The target was an AMP-binding enzyme C-terminal domain-containing protein from Candidatus Hydrogenedentes, possibly just one domain of it. The binder was an antibody Fv.

Target sequence: MSLMNELGEHLINHPQVAEVCVLPAGTGNPDDLVAFVVPGTGAKLTKEKLLKHAREVLAKSGGTLDALFLEEIPRTHMGSVDRPALMDLYAAARKQVA

Starting Fv: VH: EVQLVESGGGLVQPGGSLRLSCAASGFTFSNYRMHWVRQAPGKGLEWVAYIKTKDGTTYYADSVKGRFTISADTSKNTAYLQMNSLRAEDTAVYYCARPLGSLPPLQGLLYYWGQGTLVTVSS VL: DIQMTQSPSSLSASVGDRVTITCRASQSISDLLAWYQQKPGKAPKLLIYSADLLKSGVPSRFSGSRSGTDFTLTISSLQPEDFATYYCQQYYSLPLTFGQGTKVEIK

A model of the two together, with the target as the first chain:
């Protein structure tokens, strides 16, 4: 089971997570990951709380996890995650912080 | 898949009116602003207006303020541009566009575009 | 209103040339500048956002840079499919404003 799939299954179990998609962060290291998270209605979920929830899975792999909160996860016509749009959202968010 | 389809363009006389539609699909319509951008034949791009689809907040370019009204019907996932008191200089291809994101600053980054609809204002 | 001044208005270049297009903002816009490519009869396509971030799927020969209020789009090795008009757009403040365009012709 890939780290991405394991994290995705683990994170969706958090009571304040409505949707999640975990992708490679684009650093060249396949264990550097980003979670795209849609919080549940009225949730006060923070990045720190999400990463705390992910810690036990991450500790096994030595990988890293970043997170980006979204109002929705973009999808293709066939219902798959729109990875290009997600990576543009992530790149834009990271540049703003730097 | 995000799709934006404009319709309602055509030939209209100066002083006339026309209503454009932008049918949207593949995303949650109420999460995003919808924008109109126009391009006169052989000319550059000019931003026209936006609407926040959730609450109806609007903003207009000075060139169209008082004559154009942008609106949205969330039940139909459609934005509209009502154009009144049309002038020859309003002749253009009209595009609708959706930003990359719903949060600042991405609300003005026009990521998805429709194919455009031609409005010709001529005697 | 923020004016975007784009230069040159047009240029001719050969396949393989390095092409540079500039855009100047009339005031600070931070990095909030996009570049679009438009071919005749088509809607604009986003190439670059945040001044220097390449939209997913855009060829790596396209790049952007910023120096203060001066912004540059560079095509490192011009290809026949790059014949188009290019626009900059600021998204720092309303109204959103575009440069007047640069037509790139291949000779």
């Amino acid at each position: 089971m890939s780290l991405m799939n394991e994290l995705g299954e683990h994170l969706i179990n958090h009571p304040q997570v409505a949707e999640v998609c975990v992708l490679p962060a684009g650093t060249g290291n396949p264990d550097d990951l980003v979670a795209f998270v849609v919080p549940g209605t009225g949730a006060k979920l923070t990045k720190e709380k999400l990463l705390k929830h992910a810690r036990e899975v991450l500790a096994k792999s030595g990988g890293t996890l970043d997170a980006l909160f979204l109002e929705e996860i973009p999808r293709t016509h066939m219902g798959s995650v729109d990875r290009p749009a997600l990576m543009d959202l992530y790149a834009a968010a990271r540049k703003q912080v730097a | 898949e995000v799709q934006l389809v404009e319709s309602g363009g055509g030939l209209v006389q100066p002083g006339g009116s026309l209503r454009l539609s932008c049918a949207a699909s593949g995303f949650t319509f109420s999460n995003y602003r919808m924008h109109w951008v126009r391009q006169a034949p052989g000319k550059g791009l000019e931003w026209v207006a936006y609407i926040k689809t959730k609450d109806g907040t609007t903003y207009y370019a000075d060139s169209v303020k008082g004559r154009f009204t942008i609106s949205a019907d969330t039940s139909k996932n459609t934005a509209y541009l009502q154009m009144n008191s049309l002038r020859a200089e309003d002749t253009a291809v009209y595009y609708c566009a959706r930003p990359l994101g719903s949060l600042p600053p991405l609300q003005g980054l026009l990521y998805y575009w429709g194919q455009g609809t031609l409005v010709t204002v001529s005697s | 209103d923020i004016q975007m001044t784009q230069s040159p208005s047009s240029l001719s270049a050969s396949v393989g040339d390095r092409v540079t297009i500039t855009c100047r903002a009339s005031q600070s816009i931070s990095d909030l500048l996009a570049w679009y490519q438009q071919k005749p009869g088509k809607a604009p396509k986003l190439l670059i956002y945040s001044a220097d971030l390449l939209k997913s799927g855009v060829p790596s020969r396209f790049s952007g840079s910023r120096s203060g209020t001066d912004f540059t789009l560079t095509i490192s090795s011009l290809q026949p499919e790059d014949f188009a008009t290019y626009y900059c757009q600021q998204y720092y403040s309303l109204p959103l404003t575009f440069g007047q365009g640069t037509k790139v012709e291949i000779k």

The site combined an exposed loop, carrying the acidic E71 and E72, with a helical stretch from P84 to Q96. Numbering is sequential along each chain, with no antibody scheme applied. Binder residues are marked heavy or light, and unmarked residues are the target's. All structures and binding effects here were computed, and none should be taken as measured.

## Candidate 1

The first mutations were heavy N31->D / heavy Y32->H / light S56->P. Heavy N31 grazed E71 and E72, heavy Y32 hydrogen-bonded to E72, and light S56 hydrogen-bonded to D88 and the P84 backbone. Predicted binding fell sharply, and no reliable pose emerged. Proline lacks serine's hydroxyl and backbone NH, and aspartate might repel the glutamates, but neither effect was isolated.

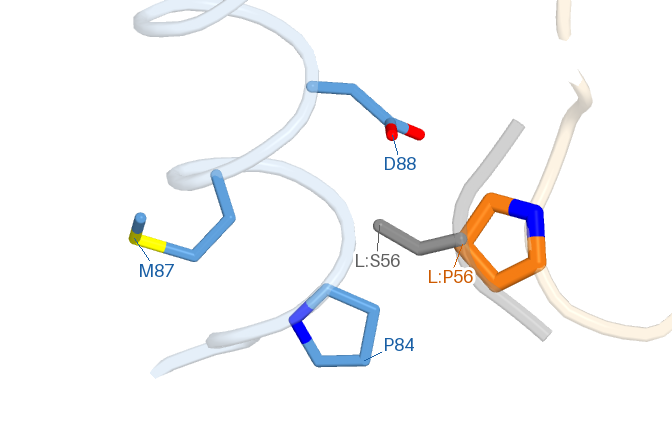
Light S56->P beside P84, M87 and D88, with the old side chain gray, the new one orange and target residues blue. The close-ups each come from a single predicted structure, whose polar contacts are dashed; a bond that most other predictions lack is treated as absent in the text.

## Candidate 2

Heavy P105->R / light S56->P changed a CDR-H3 proline resting on Q96 and the same CDR-L2 serine. The pair was a large predicted loss, again without a dependable pose. Suspicion fell on the shared mutation, since proline cannot donate hydrogen bonds to D88.

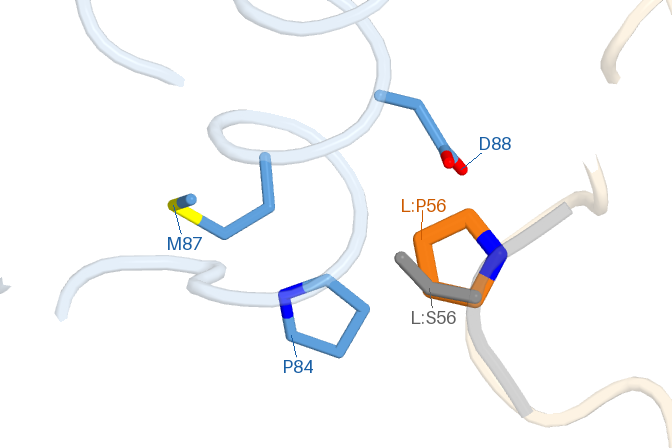
Light S56->P laid onto the earlier design's pose, near P84, M87 and D88.

## Candidate 3

Light Y49->R replaced a framework tyrosine that hydrogen-bonded to D88 and lay against A92. This Fv was predicted to bind far more loosely and could not be placed with confidence. Despite its complementary charge, a long, flexible arginine may have fitted poorly against the helix.

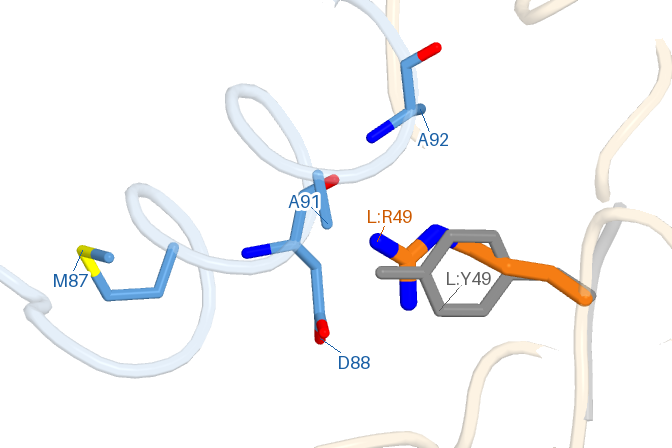
Light Y49->R laid onto the earlier design's pose, near D88, A91 and A92.

## Candidate 4

Heavy Y32->A / heavy L100->F altered the tyrosine on E72 and a CDR-H3 leucine against D88 and L89. The Fv ended up a weaker binder in the model. The phenylalanine kept both neighbours, but the alanine made no lasting contact, so losing the hold on E72 plausibly contributed.

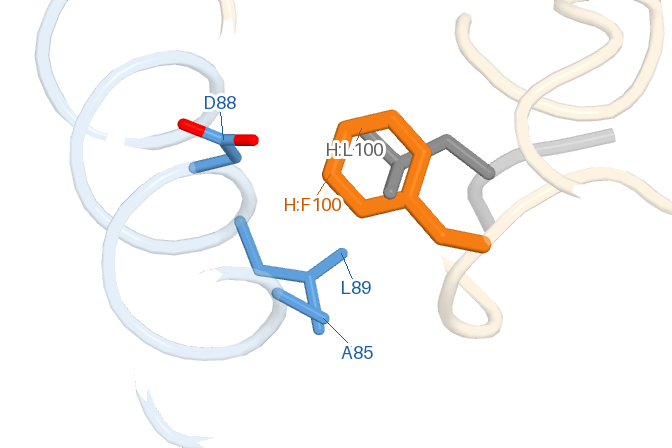
Heavy L100->F with A85, D88 and L89.

## Candidate 5

Heavy Y32->K changed only the CDR-H1 tyrosine that bonded to E72. The computed interface was likely better than the incumbent's, and this design took over. The lysine hydrogen-bonded to the E71 backbone and lay against E72. The pose shifted, bringing heavy F29 onto E72 and P74 while heavy E1 let go of R75 and T76. Positive charge probably suited this acidic loop.

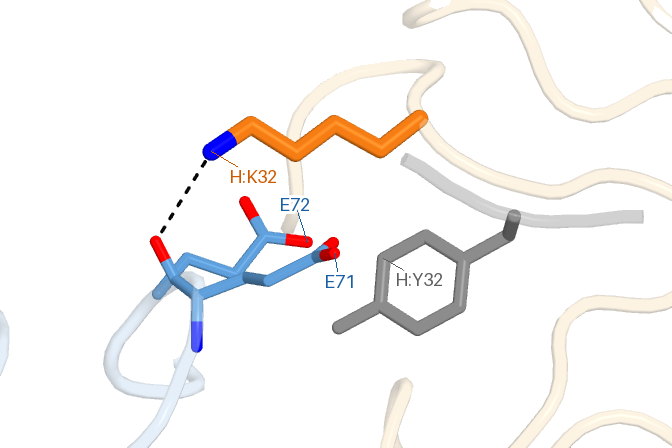
Heavy Y32->K with E71 and E72.

## Candidate 6

Heavy R33->Y / heavy L100->W / heavy S102->D replaced a salt bridge to E71, a leucine against A85, D88 and L89, and a serine touching E71. The modelled complex showed severely impaired binding and no trustworthy pose. Removing a positive charge and adding a negative one beside E71 was a likely cause, though the bulky tryptophan could also have mattered.

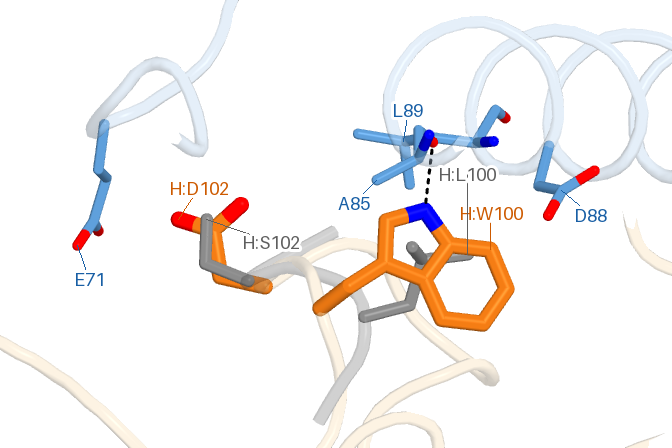
Heavy L100->W / heavy S102->D with E71, A85, D88 and L89.

## Candidate 7

Heavy K32->R exchanged the lysine bonded to the E71 backbone for another base. Predicted binding moved neither up nor down appreciably, and the lysine stayed. Arginine still lay against E72 but lacked the hydrogen bond, suggesting that charge counted for more than that bond.

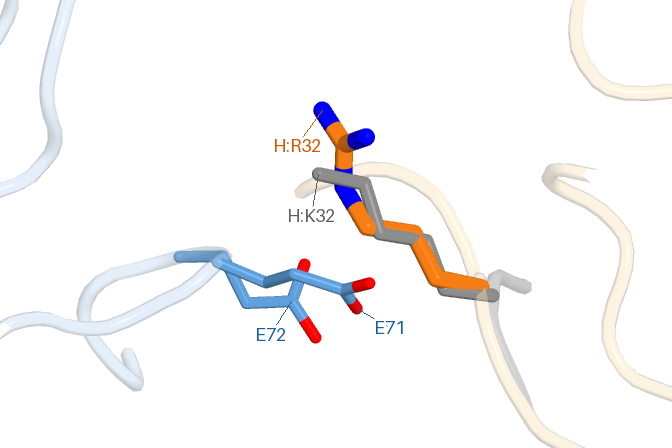
Heavy K32->R with E71 and E72.

## Candidate 8

Heavy S102->L / light S56->N changed the serine touching E71 and the one bonded to P84 and D88. Together they were a predicted loss. The leucine contacted L70 instead, while the asparagine stayed on P84 but kept only its backbone hydrogen bond to D88. Losing the hydroxyl's bonds may have contributed.

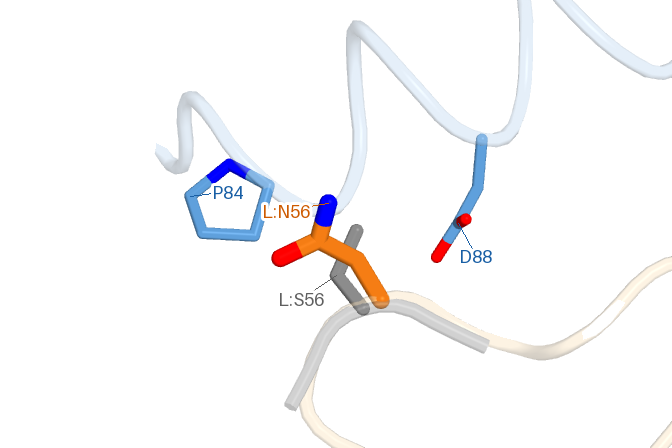
Light S56->N with P84 and D88.

## Candidate 9

Heavy L103->Y enlarged a CDR-H3 residue that only brushed F69 and A93. The Fv was expected to bind more loosely than the incumbent. The tyrosine reached L68, L89 and A93, but heavy T28 and heavy F29 left H77 and P74. In this setting, the ring perhaps fitted at the expense of CDR-H1.

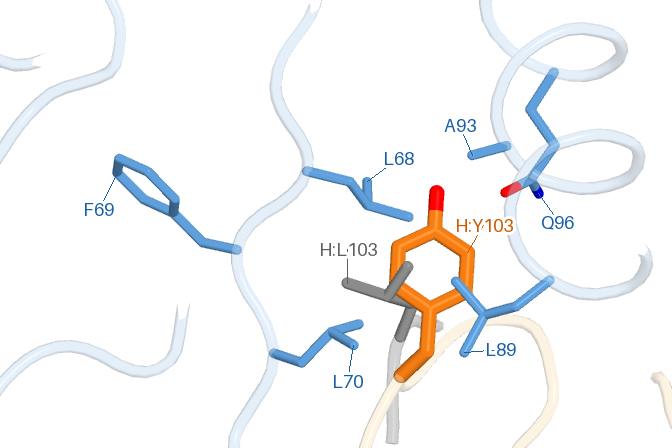
Heavy L103->Y with L68, F69, L70, L89 and A93.

## Candidate 10

Heavy L100->F / heavy S102->T / light L54->M altered the leucine on A85, D88 and L89, the serine on E71, and a leucine skimming D88. The result was a much weaker binder in the model. The threonine and methionine kept their predecessors' contacts, the phenylalanine lost A85, and CDR-H1 slipped from P74 and H77. These changes did not fully explain so large a drop.

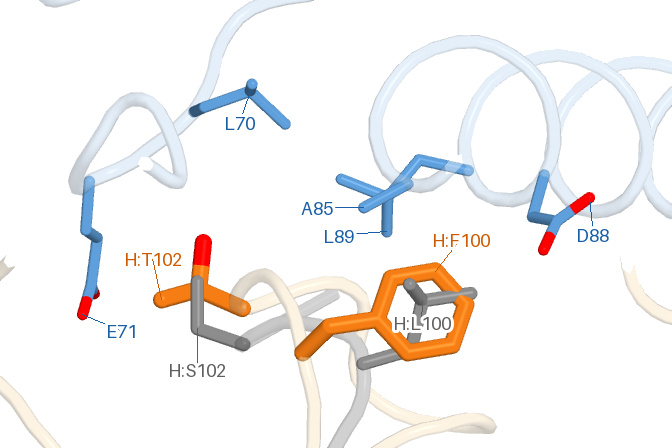
Heavy L100->F / heavy S102->T with E71, A85, D88 and L89.

## Candidate 11

Heavy G101->M added a side chain where CDR-H3 had scarcely reached L89. The computed interface was likely worse than the incumbent's. Methionine touched E72, P74 and L89, but heavy L100 lost D88 and CDR-H1 again left P74 and H77. The loop may have needed glycine's small size or flexibility.

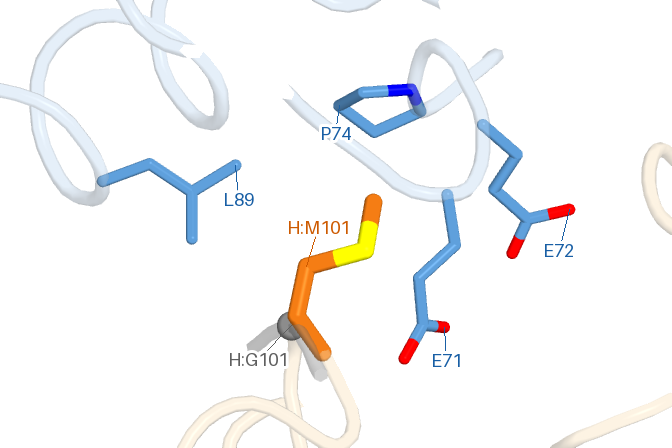
Heavy G101->M with E71, E72, P74 and L89.

## Candidate 12

Heavy L100->M / heavy S102->G / heavy Y111->F changed the leucine on the helix, the serine on E71, and a tyrosine that lay on A85 and hydrogen-bonded to D88. Modelled binding was greatly impaired, with no credible pose. Phenylalanine could not make that hydrogen bond, and glycine may have loosened the loop, but their shares were unknown.

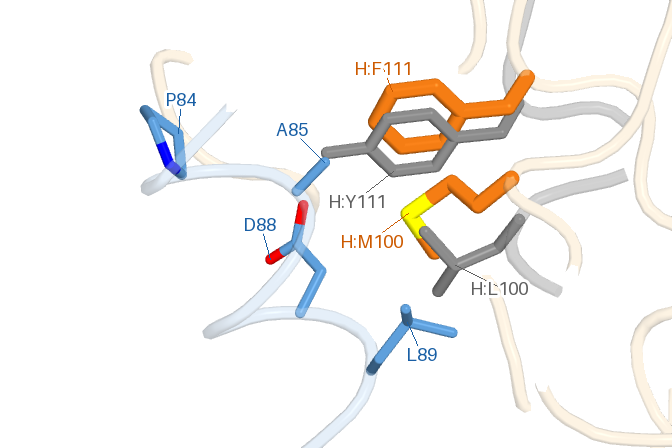
Heavy L100->M / heavy Y111->F with A85, D88 and L89.

## Candidate 13

Heavy P105->F / light K55->R replaced the proline on Q96 and a lysine at the edge of D88. Predicted binding rose, and this became the incumbent. The phenylalanine covered A92, A93 and Q96, and heavy L103 gained L89, while the arginine remained peripheral. Small alanines plausibly offered a flat bed for the ring, although the mutations were not tested apart.

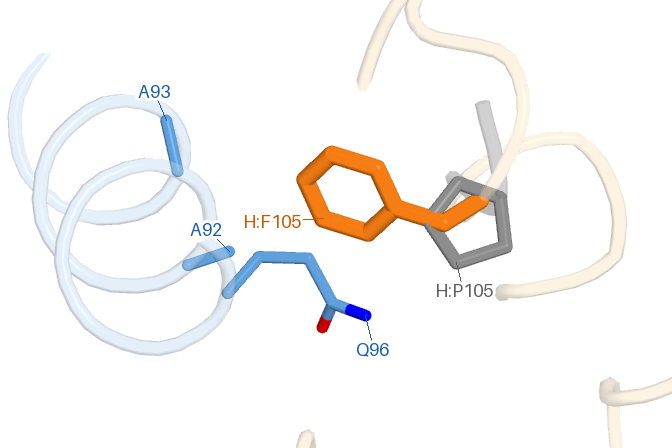
Heavy P105->F with A92, A93 and Q96.

## Candidate 14

Heavy G101->M / light D31->E changed the glycine near L89 and a CDR-L1 aspartate salt-bridged to K95. The pair was a loss for predicted binding. The methionine only grazed E71 and E72, and heavy L100 again lost D88. The glutamate gave up the salt bridge, perhaps because of its extra length, but the methionine alone had already been unfavorable.

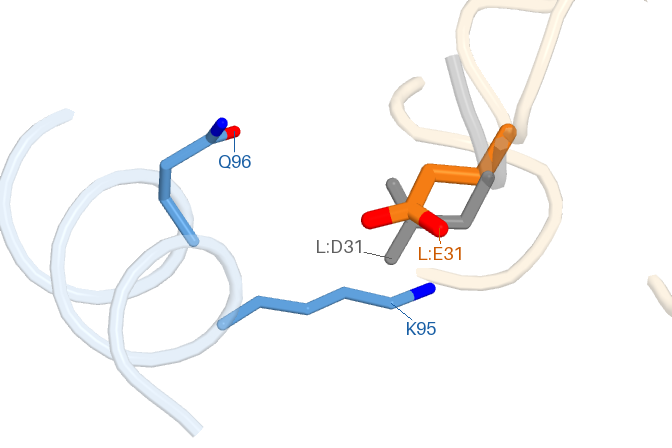
Light D31->E with K95 and Q96.

## Candidate 15

Heavy F105->R / heavy Y111->W replaced the ring over A92, A93 and Q96 and the tyrosine bonded to D88. The Fv was predicted to bind more loosely. The arginine hydrogen-bonded to Q96 but abandoned both alanines, and the tryptophan touched D88 without bonding to it. Heavy Y112 also lost a hydrogen bond to D82. Either mutation could have loosened the hold on the helix.

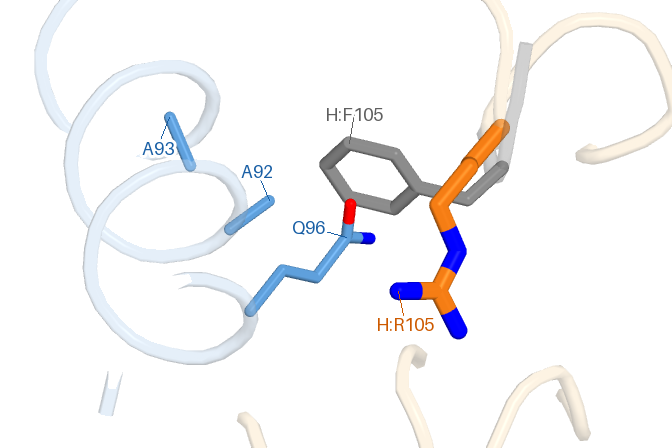
Heavy F105->R with A92, A93 and Q96.

## Candidate 16

Heavy T57->I / heavy L103->Y / light Y49->L changed a CDR-H2 threonine with no stable contact, a leucine now on L89, and the tyrosine bonded to D88. The Fv ended up a stronger binder in the model and replaced the incumbent. Heavy Y103 hydrogen-bonded to the F69 backbone and lay on L70, while heavy F27 engaged H77 and M78. Heavy I57 stayed clear, and light L49 only skimmed D88 and A92.

Heavy L103->Y had been unfavorable alone, so its new seating probably depended on heavy F105 or the accompanying mutations. Light Y49's hydrogen bonds were evidently dispensable here.

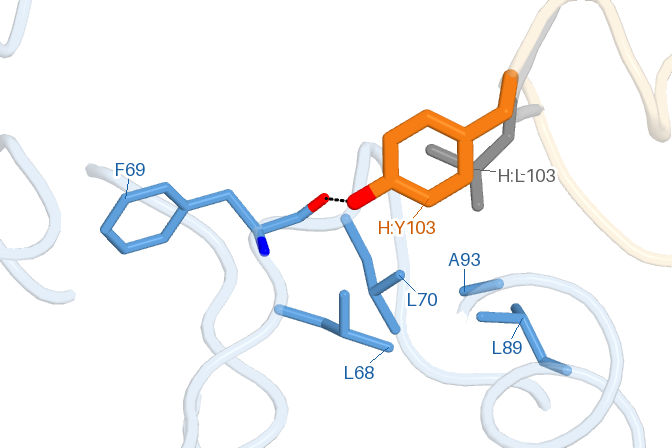
Heavy L103->Y with L68, F69, L70, L89 and A93.

## The resulting Fv

Candidate 16 was the best overall, with a confidently modelled interface and far better predicted binding than the start. It carried heavy Y32->K / heavy T57->I / heavy L103->Y / heavy P105->F / light Y49->L / light K55->R.

Final Fv: VH: EVQLVESGGGLVQPGGSLRLSCAASGFTFSNKRMHWVRQAPGKGLEWVAYIKTKDGITYYADSVKGRFTISADTSKNTAYLQMNSLRAEDTAVYYCARPLGSYPFLQGLLYYWGQGTLVTVSS VL: DIQMTQSPSSLSASVGDRVTITCRASQSISDLLAWYQQKPGKAPKLLILSADLLRSGVPSRFSGSRSGTDFTLTISSLQPEDFATYYCQQYYSLPLTFGQGTKVEIK

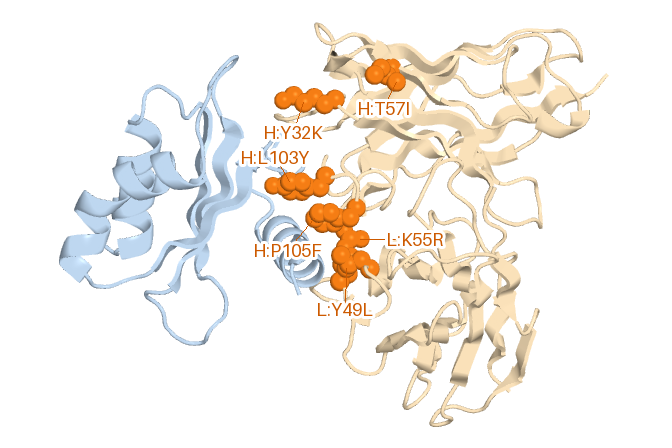
The whole final complex, with the target pale blue, the binder pale orange and side chains that differ from the start as orange spheres.

At the acidic loop, the predictions favored positive charge: lysine or arginine at heavy 32, with heavy R33 and heavy R98 salt-bridging E71 and E72 in the final model. Along the helix, they favored nonpolar cover from heavy L100 on A85 and L89 and heavy F105 on A92 and A93. The best design also kept the hydroxyls of heavy Y111 and light S56 on D88, and the short acids light D31 and light D52 on K95. Tyrosine at heavy 103 was favored only in combination.

The clearest things to avoid were arginine at light 49 and methionine at heavy 101. Proline at light 56, added acid near E71 and E72, and replacements of heavy L100, heavy S102 or heavy Y111 were also disfavored, though only ever tested alongside other mutations.